Side-chain changes in a nanobody designed against an Hsp20/alpha crystallin family protein

The target, an Hsp20/alpha crystallin family protein from a Bryobacteraceae bacterium, has the sequence: MTVFLFSAPRQVAEWSPAVDIYRTVNGWILKFDLAGVRLEDVHVHFGKRCVKLSGVRRDSMLEDFCTHYSMEITYSRFERTVDLPEDLDAVKSRLEYQDGILLVRITRREEKTNE

The starting binder, a nanobody, has the sequence: QVQLQESGGGLVQAGGSLRLSCAASGSIKSIEDIDWDRQAPGKQRELVATIGDDVLPAYADSVKGRFTISRDNAKNTVYLQMNSLKPEDTAVYYCNADHDLGPLLDKDYWGQGTQVTVSS

The site lies mostly on target strands, around Val42 to Gly47 and Val91 to Tyr97, with nearby loops contributing Leu39 and Arg109. Numbering is sequential along each chain and follows no antibody scheme. Every structure and outcome described here is computed rather than measured. Each design is compared with the reference, the best design so far, which is initially the starting nanobody.

The first design is Y59W+D108R. Binder Tyr59, in CDR2, forms backbone hydrogen bonds with target Val44 and Phe46, while Asp108, in CDR3, forms salt bridges with target Lys92 and Arg109. Predicted binding is reduced, and the binder cannot be placed reliably. An arginine facing basic residues plausibly causes repulsion, although the tryptophan may also contribute.

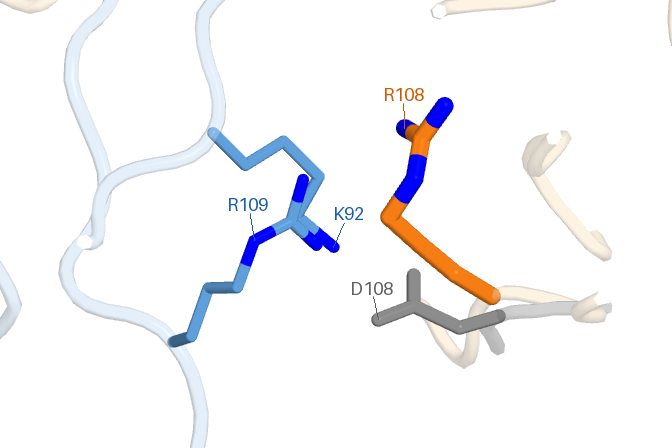
The D108R swap beside target Lys92 and Arg109, with the old side chain in gray, the new one in orange and target residues in blue. In every panel, a dashed line is a polar contact in that particular model; the discussion ignores those that don't recur across predictions.

In A58M+Y59S+D106E, binder Tyr59 changes alongside Ala58, which rests against target Val44, Phe46 and Leu95, and Asp106, which has no persistent partner. The design underperforms in silico. No dependable binding geometry emerges, and the CDR2 swaps are the likelier cause because they alter the segment paired with the target's strand.

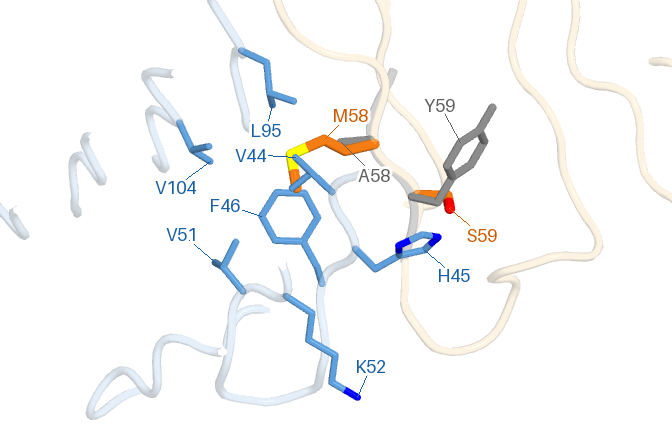
A58M and Y59S near target Val44, His45, Phe46 and Leu95.

D35V+Y59R again replaces the strand-pairing tyrosine, together with binder Asp35, a CDR1 residue salt-bridged to target Arg109. The predicted effect is negative. The binder's placement becomes uncertain, and removing an acid while adding a base may suit this basic surface poorly.

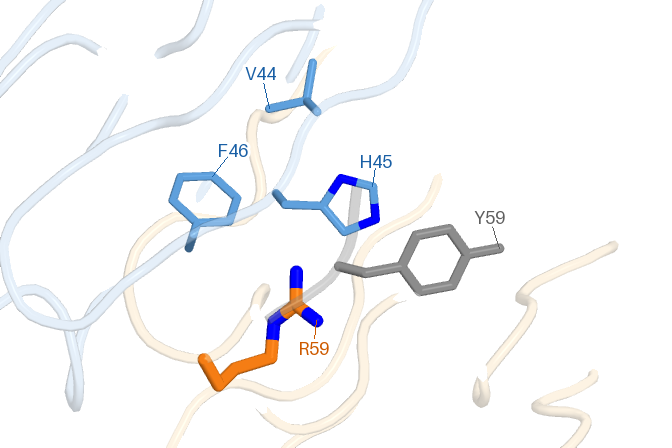
Y59R beside target Val44, His45 and Phe46.

Binder Asp33 pairs with target Arg94, and binder Ala58 faces the hydrophobic patch around target Phe46. Changing them through D33V+A58S gives a predicted loss, with no well-defined complex. Valine cannot keep the salt bridge and serine brings a hydroxyl to nonpolar surroundings, so either could be responsible.

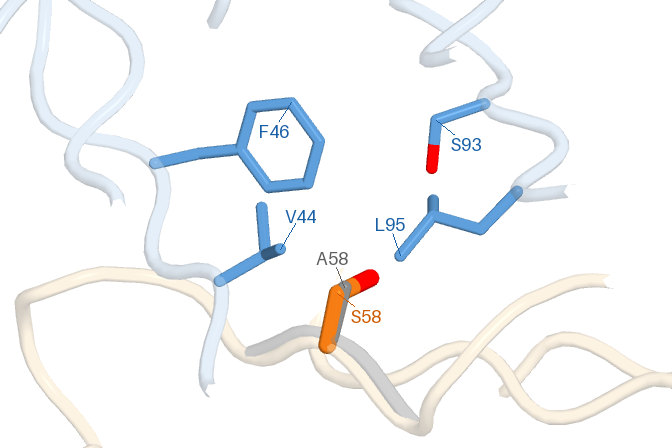
A58S among target Val44, Phe46, Ser93 and Leu95.

T50S+L104Q+D108W alters binder Thr50, hydrogen-bonded to the backbone of target Ser93; Leu104, which grazes target Asn26; and Asp108, the partner of target Lys92 and Arg109. This design is predicted to bind worse. Its contacts cannot be assigned with confidence, but the missing negative charge is a reasonable suspect.

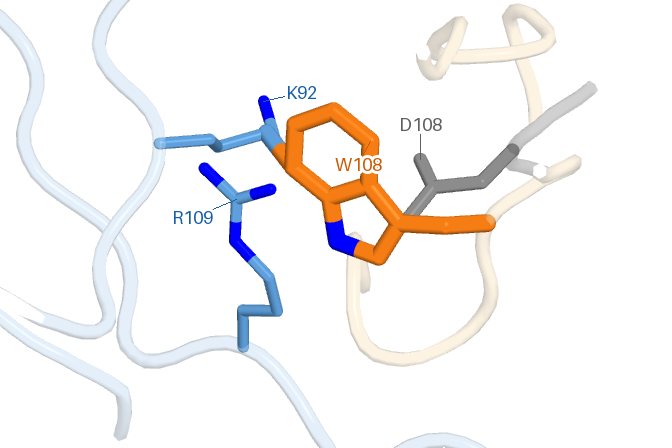
D108W beside target Lys92 and Arg109.

The single swap L105D replaces a CDR3 leucine that makes no lasting contact with the target. The design outperforms the reference in silico and takes its place. Binder Asp105 has no stable partner in this model either, so direct contacts do not explain the gain; longer-range attraction to the basic site is one possibility.

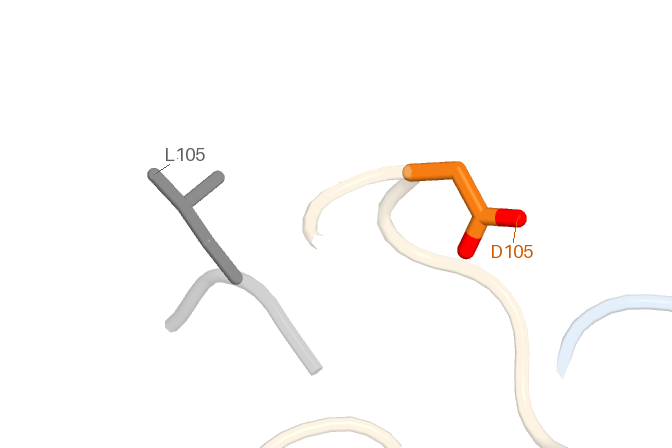
L105D, with no target residue near enough to draw.

In P57T+D100E+L104D, binder Pro57 only brushes target Val44 and Leu95, Asp100 pairs with target Arg94, and binder Leu104 now lacks a regular contact. Predicted binding is improved, and all three swaps carry forward. On the binder, Thr57 remains peripheral, neither new acid finds a partner, Leu56 reaches target Glu96, and Tyr59 leaves target His45. These mixed changes offer no clear explanation.

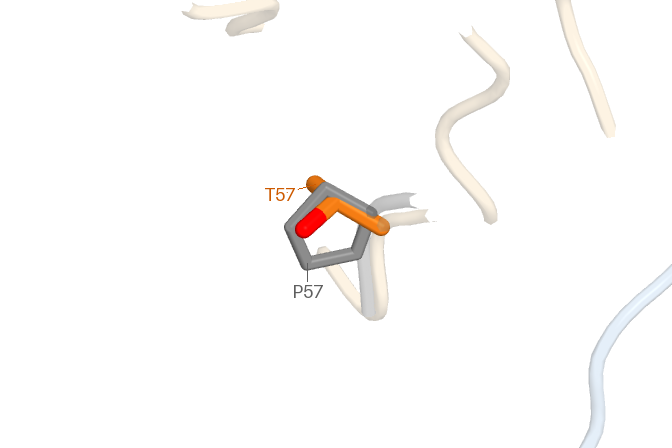
A close view of the binder's P57T swap.

L101D+P103L changes two CDR3 residues that do not consistently touch the target. The predicted effect is positive, making this the reference. Neither replacement engages the target, so any role for added negative charge or altered loop shape is conjecture.

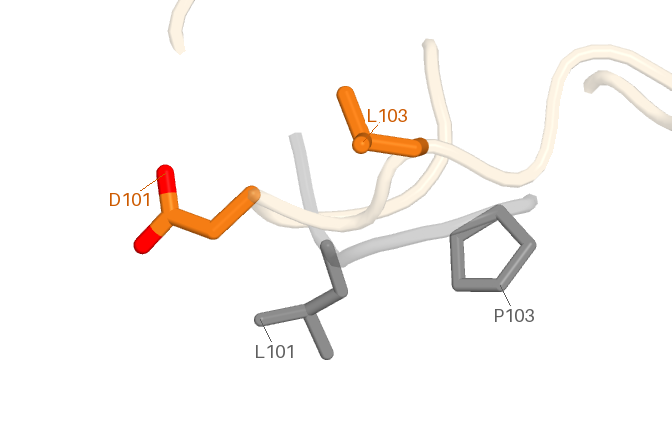
L101D and P103L, with no target residue within drawing range.

V55I+L56I+D98S involves binder Val55, against target Leu39 and Glu40; Leu56, among target Leu39, Val42, Leu95, Glu96 and Leu102; and Asp98, salt-bridged to target Lys92 and Arg94. A large predicted loss follows. Ile56 gains target Tyr97 but gives up Val42 and Glu96, Ser98 hardly reaches the basic pair, and binder Asp108 loses its bridge to target Arg109. Altered packing and weaker charge pairing probably combine.

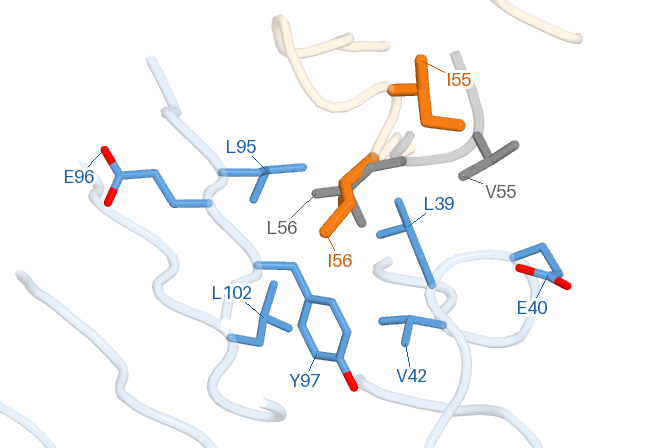
L56I and V55I among target Leu39, Glu40, Val42, Leu95 and Tyr97.

N96T+D98E+D108L changes binder Asn96, lightly touching target Arg109, and the binder acids Asp98 and Asp108, which between them engage target Lys92, Arg94 and Arg109. Predicted binding is sharply reduced. Thr96 stays marginal, Glu98 merely grazes target Lys92, and Leu108 lies against that lysine without balancing its charge. A new bridge from binder Asp35 to the same lysine apparently cannot compensate.

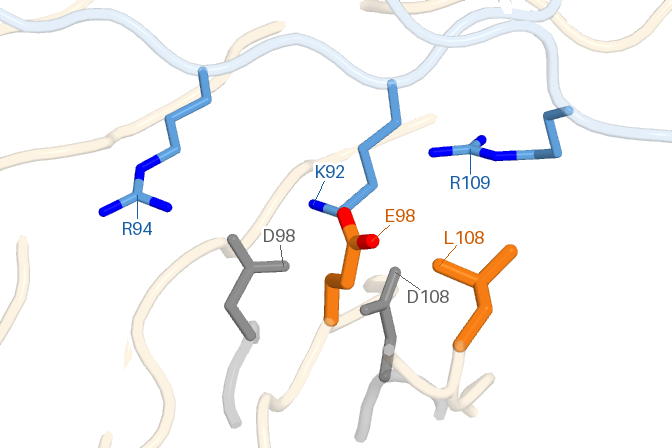
D108L and D98E beside target Lys92, Arg94 and Arg109.

E32Y+A58I+H99D combines swaps at binder Glu32 and His99, both without regular partners, with one at Ala58, which faces target Val44, Phe46 and Leu95. It underperforms markedly in silico. Ile58 retains those neighbours and adds target Ser93, the other new residues remain unengaged, and binder Trp110 leaves target Asn114. The contacts do not account for so large a loss, though beta-branched isoleucine may fit awkwardly.

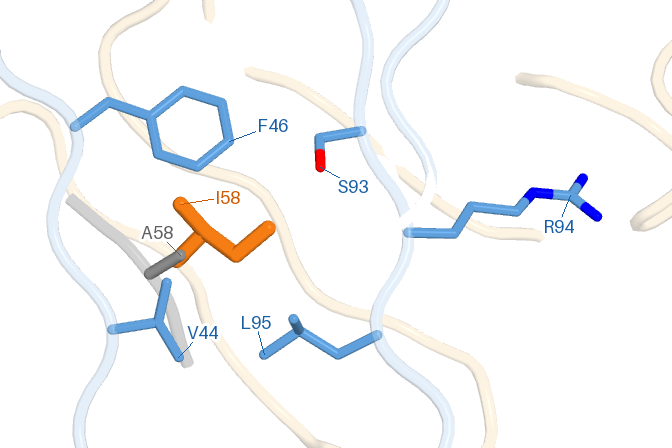
A58I among target Val44, Phe46, Ser93 and Leu95.

G52A+A58L+G102S changes the same alanine on the hydrophobic patch, plus two binder glycines without lasting contacts. The result is a predicted gain, and the swaps are kept. Leu58 touches the same target residues as isoleucine did, and Ala52 meets target Leu95. Binder Thr57 gains backbone pairing with target Val44 and Ala60 settles against target Phe46, although Leu47 loses its backbone bond to target Asp89. CDR2 appears better seated, but no single swap can be credited.

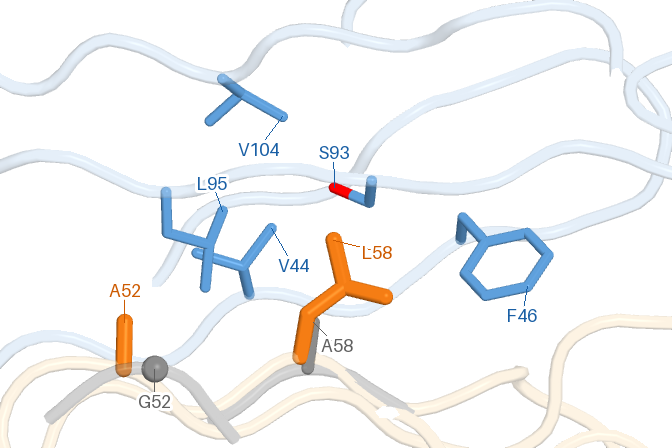
A58L and G52A near target Val44, Phe46, Ser93 and Leu95.

In D33A+D54S+D98G, binder Asp33 now only skims target Ser93 to Leu95, Asp54 has no fixed partner, and Asp98 bridges target Lys92 and Arg94. The design is predicted to bind much worse. Gly98 cannot form those bridges, and binder Ala60 and Asp61 lose their packing against target Phe46. Removing three acids may weaken attraction and shift the binder.

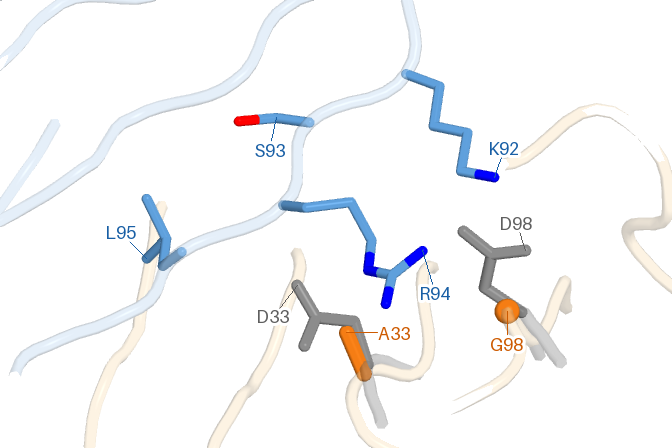
D98G and D33A beside target Lys92, Ser93, Arg94 and Leu95.

D33V+L56T+Y59W replaces the binder's lightly engaged Asp33, its Leu56 amid target Leu39, Val42 and Leu95, and its strand-pairing Tyr59, which again leans on target His45. The predicted effect is strongly negative, and no trustworthy arrangement is found. Smaller, more polar threonine probably covers the hydrophobic surface poorly, though the other swaps also appeared in earlier losses.

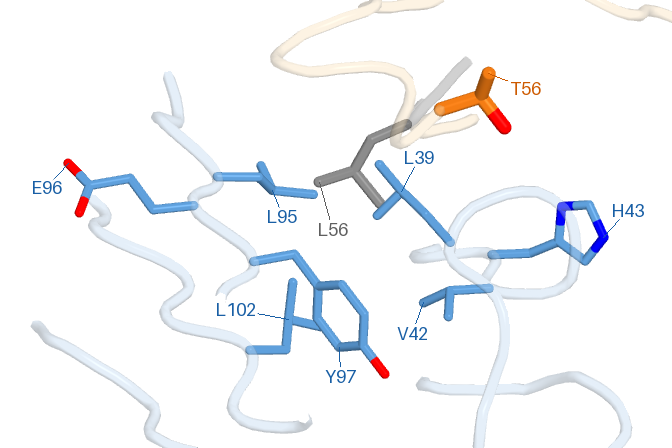
L56T among target Leu39, Val42, Leu95 and Leu102.

E32Y+D98G changes the unengaged binder Glu32 and the aspartate paired with target Lys92 and Arg94. Predicted binding is reduced. Tyr32 now lies against target Arg94 and Glu96, and the backbone of binder His99 bonds to that arginine, but these additions seem insufficient to offset the lost bridges and looser packing at binder Leu58 and Ala60.

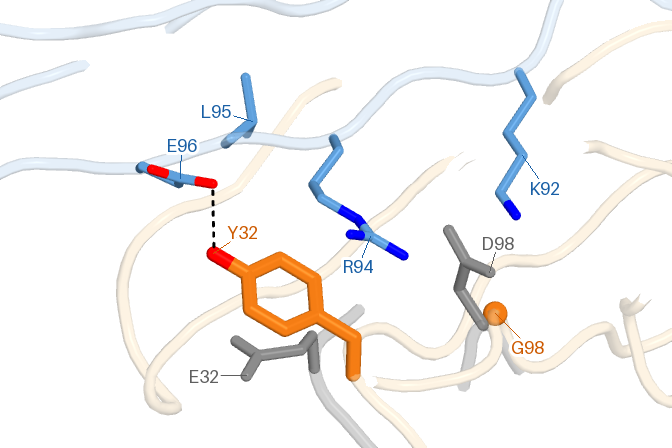
D98G and E32Y near target Lys92, Arg94 and Glu96.

D35R+V55F+L58I alters binder Asp35, now at the fringe of target Lys92, Ser93 and Arg109; Val55, against target Leu39; and Leu58, on the hydrophobic patch. The predicted loss is large. Arg35 bonds to the backbone of target Ser93 but sits close to Lys92 and Arg109, where repulsion is likely. Phe55 adds target Glu40, whereas Ile58 loses target Ser93 and binder Thr57 unpairs from target Val44.

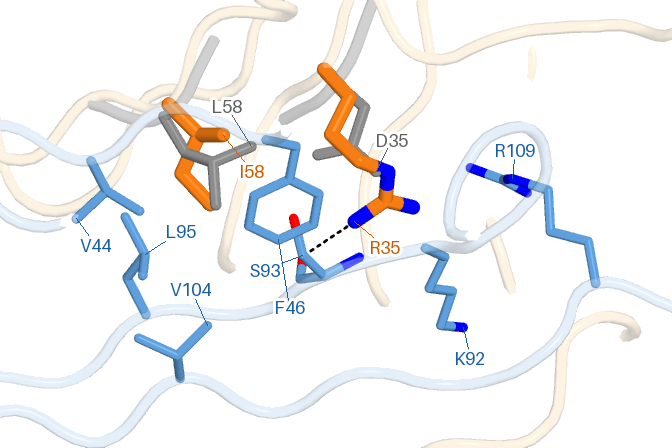
L58I and D35R near target Val44, Phe46, Lys92 and Arg109.

D54S+D98G removes the binder's unpartnered Asp54 and its Asp98, the link to target Lys92 and Arg94. The design underperforms in silico. The bridges disappear, a likely cause, and binder Leu58 slips from target Ser93. The loss is milder than with D33A+D54S+D98G, suggesting that binder Asp33 matters despite its faint contacts.

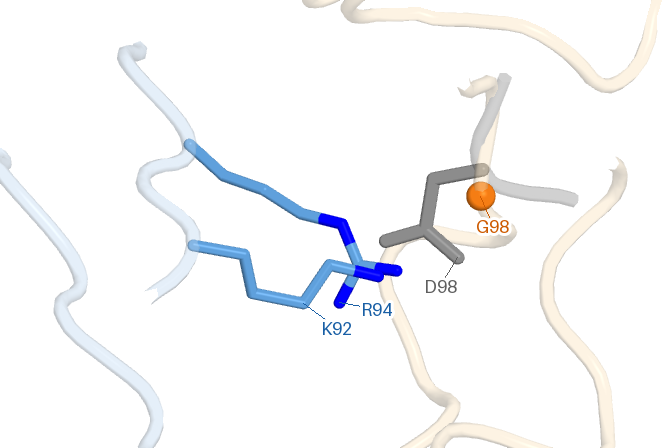
D98G beside target Lys92 and Arg94.

I31K+I34V+V55G+D98G changes two CDR1 isoleucines with no regular contacts, binder Val55 against target Leu39, and the same bridging aspartate. This design is predicted to bind better and becomes the reference. The new residues make little or no contact, but binder Asp35 now bridges target Arg94, Thr50 bonds to target Ser93, and Asp54 meets target Leu39. Some contacts of binder Ala52, Leu56 and Thr57 lapse. The rearrangement may make binder Asp98 dispensable, though the swap responsible is not isolated.

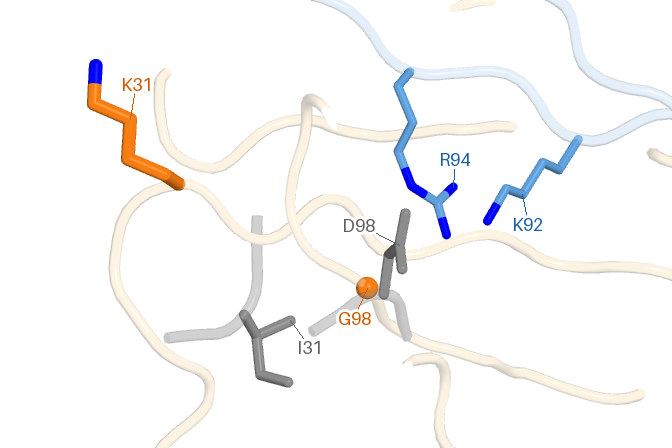
D98G and I31K, shown with target Lys92 and Arg94.

This last design is the best overall and is predicted to bind far better than the start. It carries I31K+I34V+G52A+V55G+P57T+A58L+D98G+D100E+L101D+G102S+P103L+L104D+L105D, giving the sequence: QVQLQESGGGLVQAGGSLRLSCAASGSIKSKEDVDWDRQAPGKQRELVATIADDGLTLYADSVKGRFTISRDNAKNTVYLQMNSLKPEDTAVYYCNAGHEDSLDDDKDYWGQGTQVTVSS

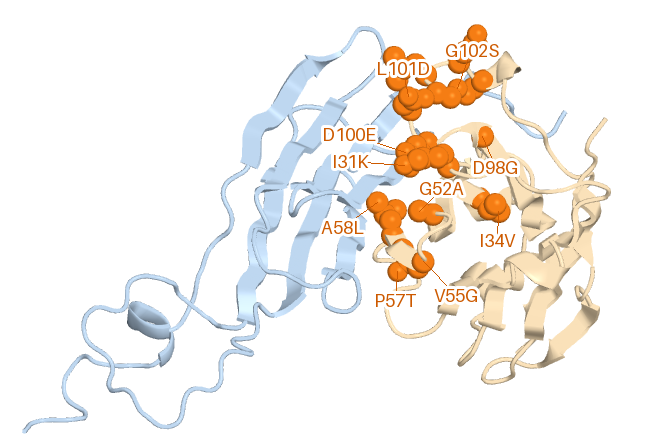
The final complex, with the target in pale blue, the binder in pale orange and side chains that differ from the start as orange spheres.

The predictions favor a binder that pairs its backbone with target Val44 and Phe46, through Tyr59 and Asp61, and covers the adjoining hydrophobic surface. Leucine suits binder position 56, against target Leu39, Val42 and Leu95, and position 58, against target Val44, Phe46 and Leu95. Designs placing beta-branched residues at either position, or replacing binder Tyr59, all underperform in silico, although each includes other swaps.

The predictions also favor acids facing target Lys92, Arg94 and Arg109. In the final model, binder Asp35, Asp37 and Asp108 supply salt bridges, as does the initially unpartnered Asp105, while Asp33 lies against target Arg94. Binder Asp98 appears expendable when other acids take over its partners. The changes to avoid are basic or nonpolar replacements at binder positions 35 and 108, and nonpolar ones at position 33.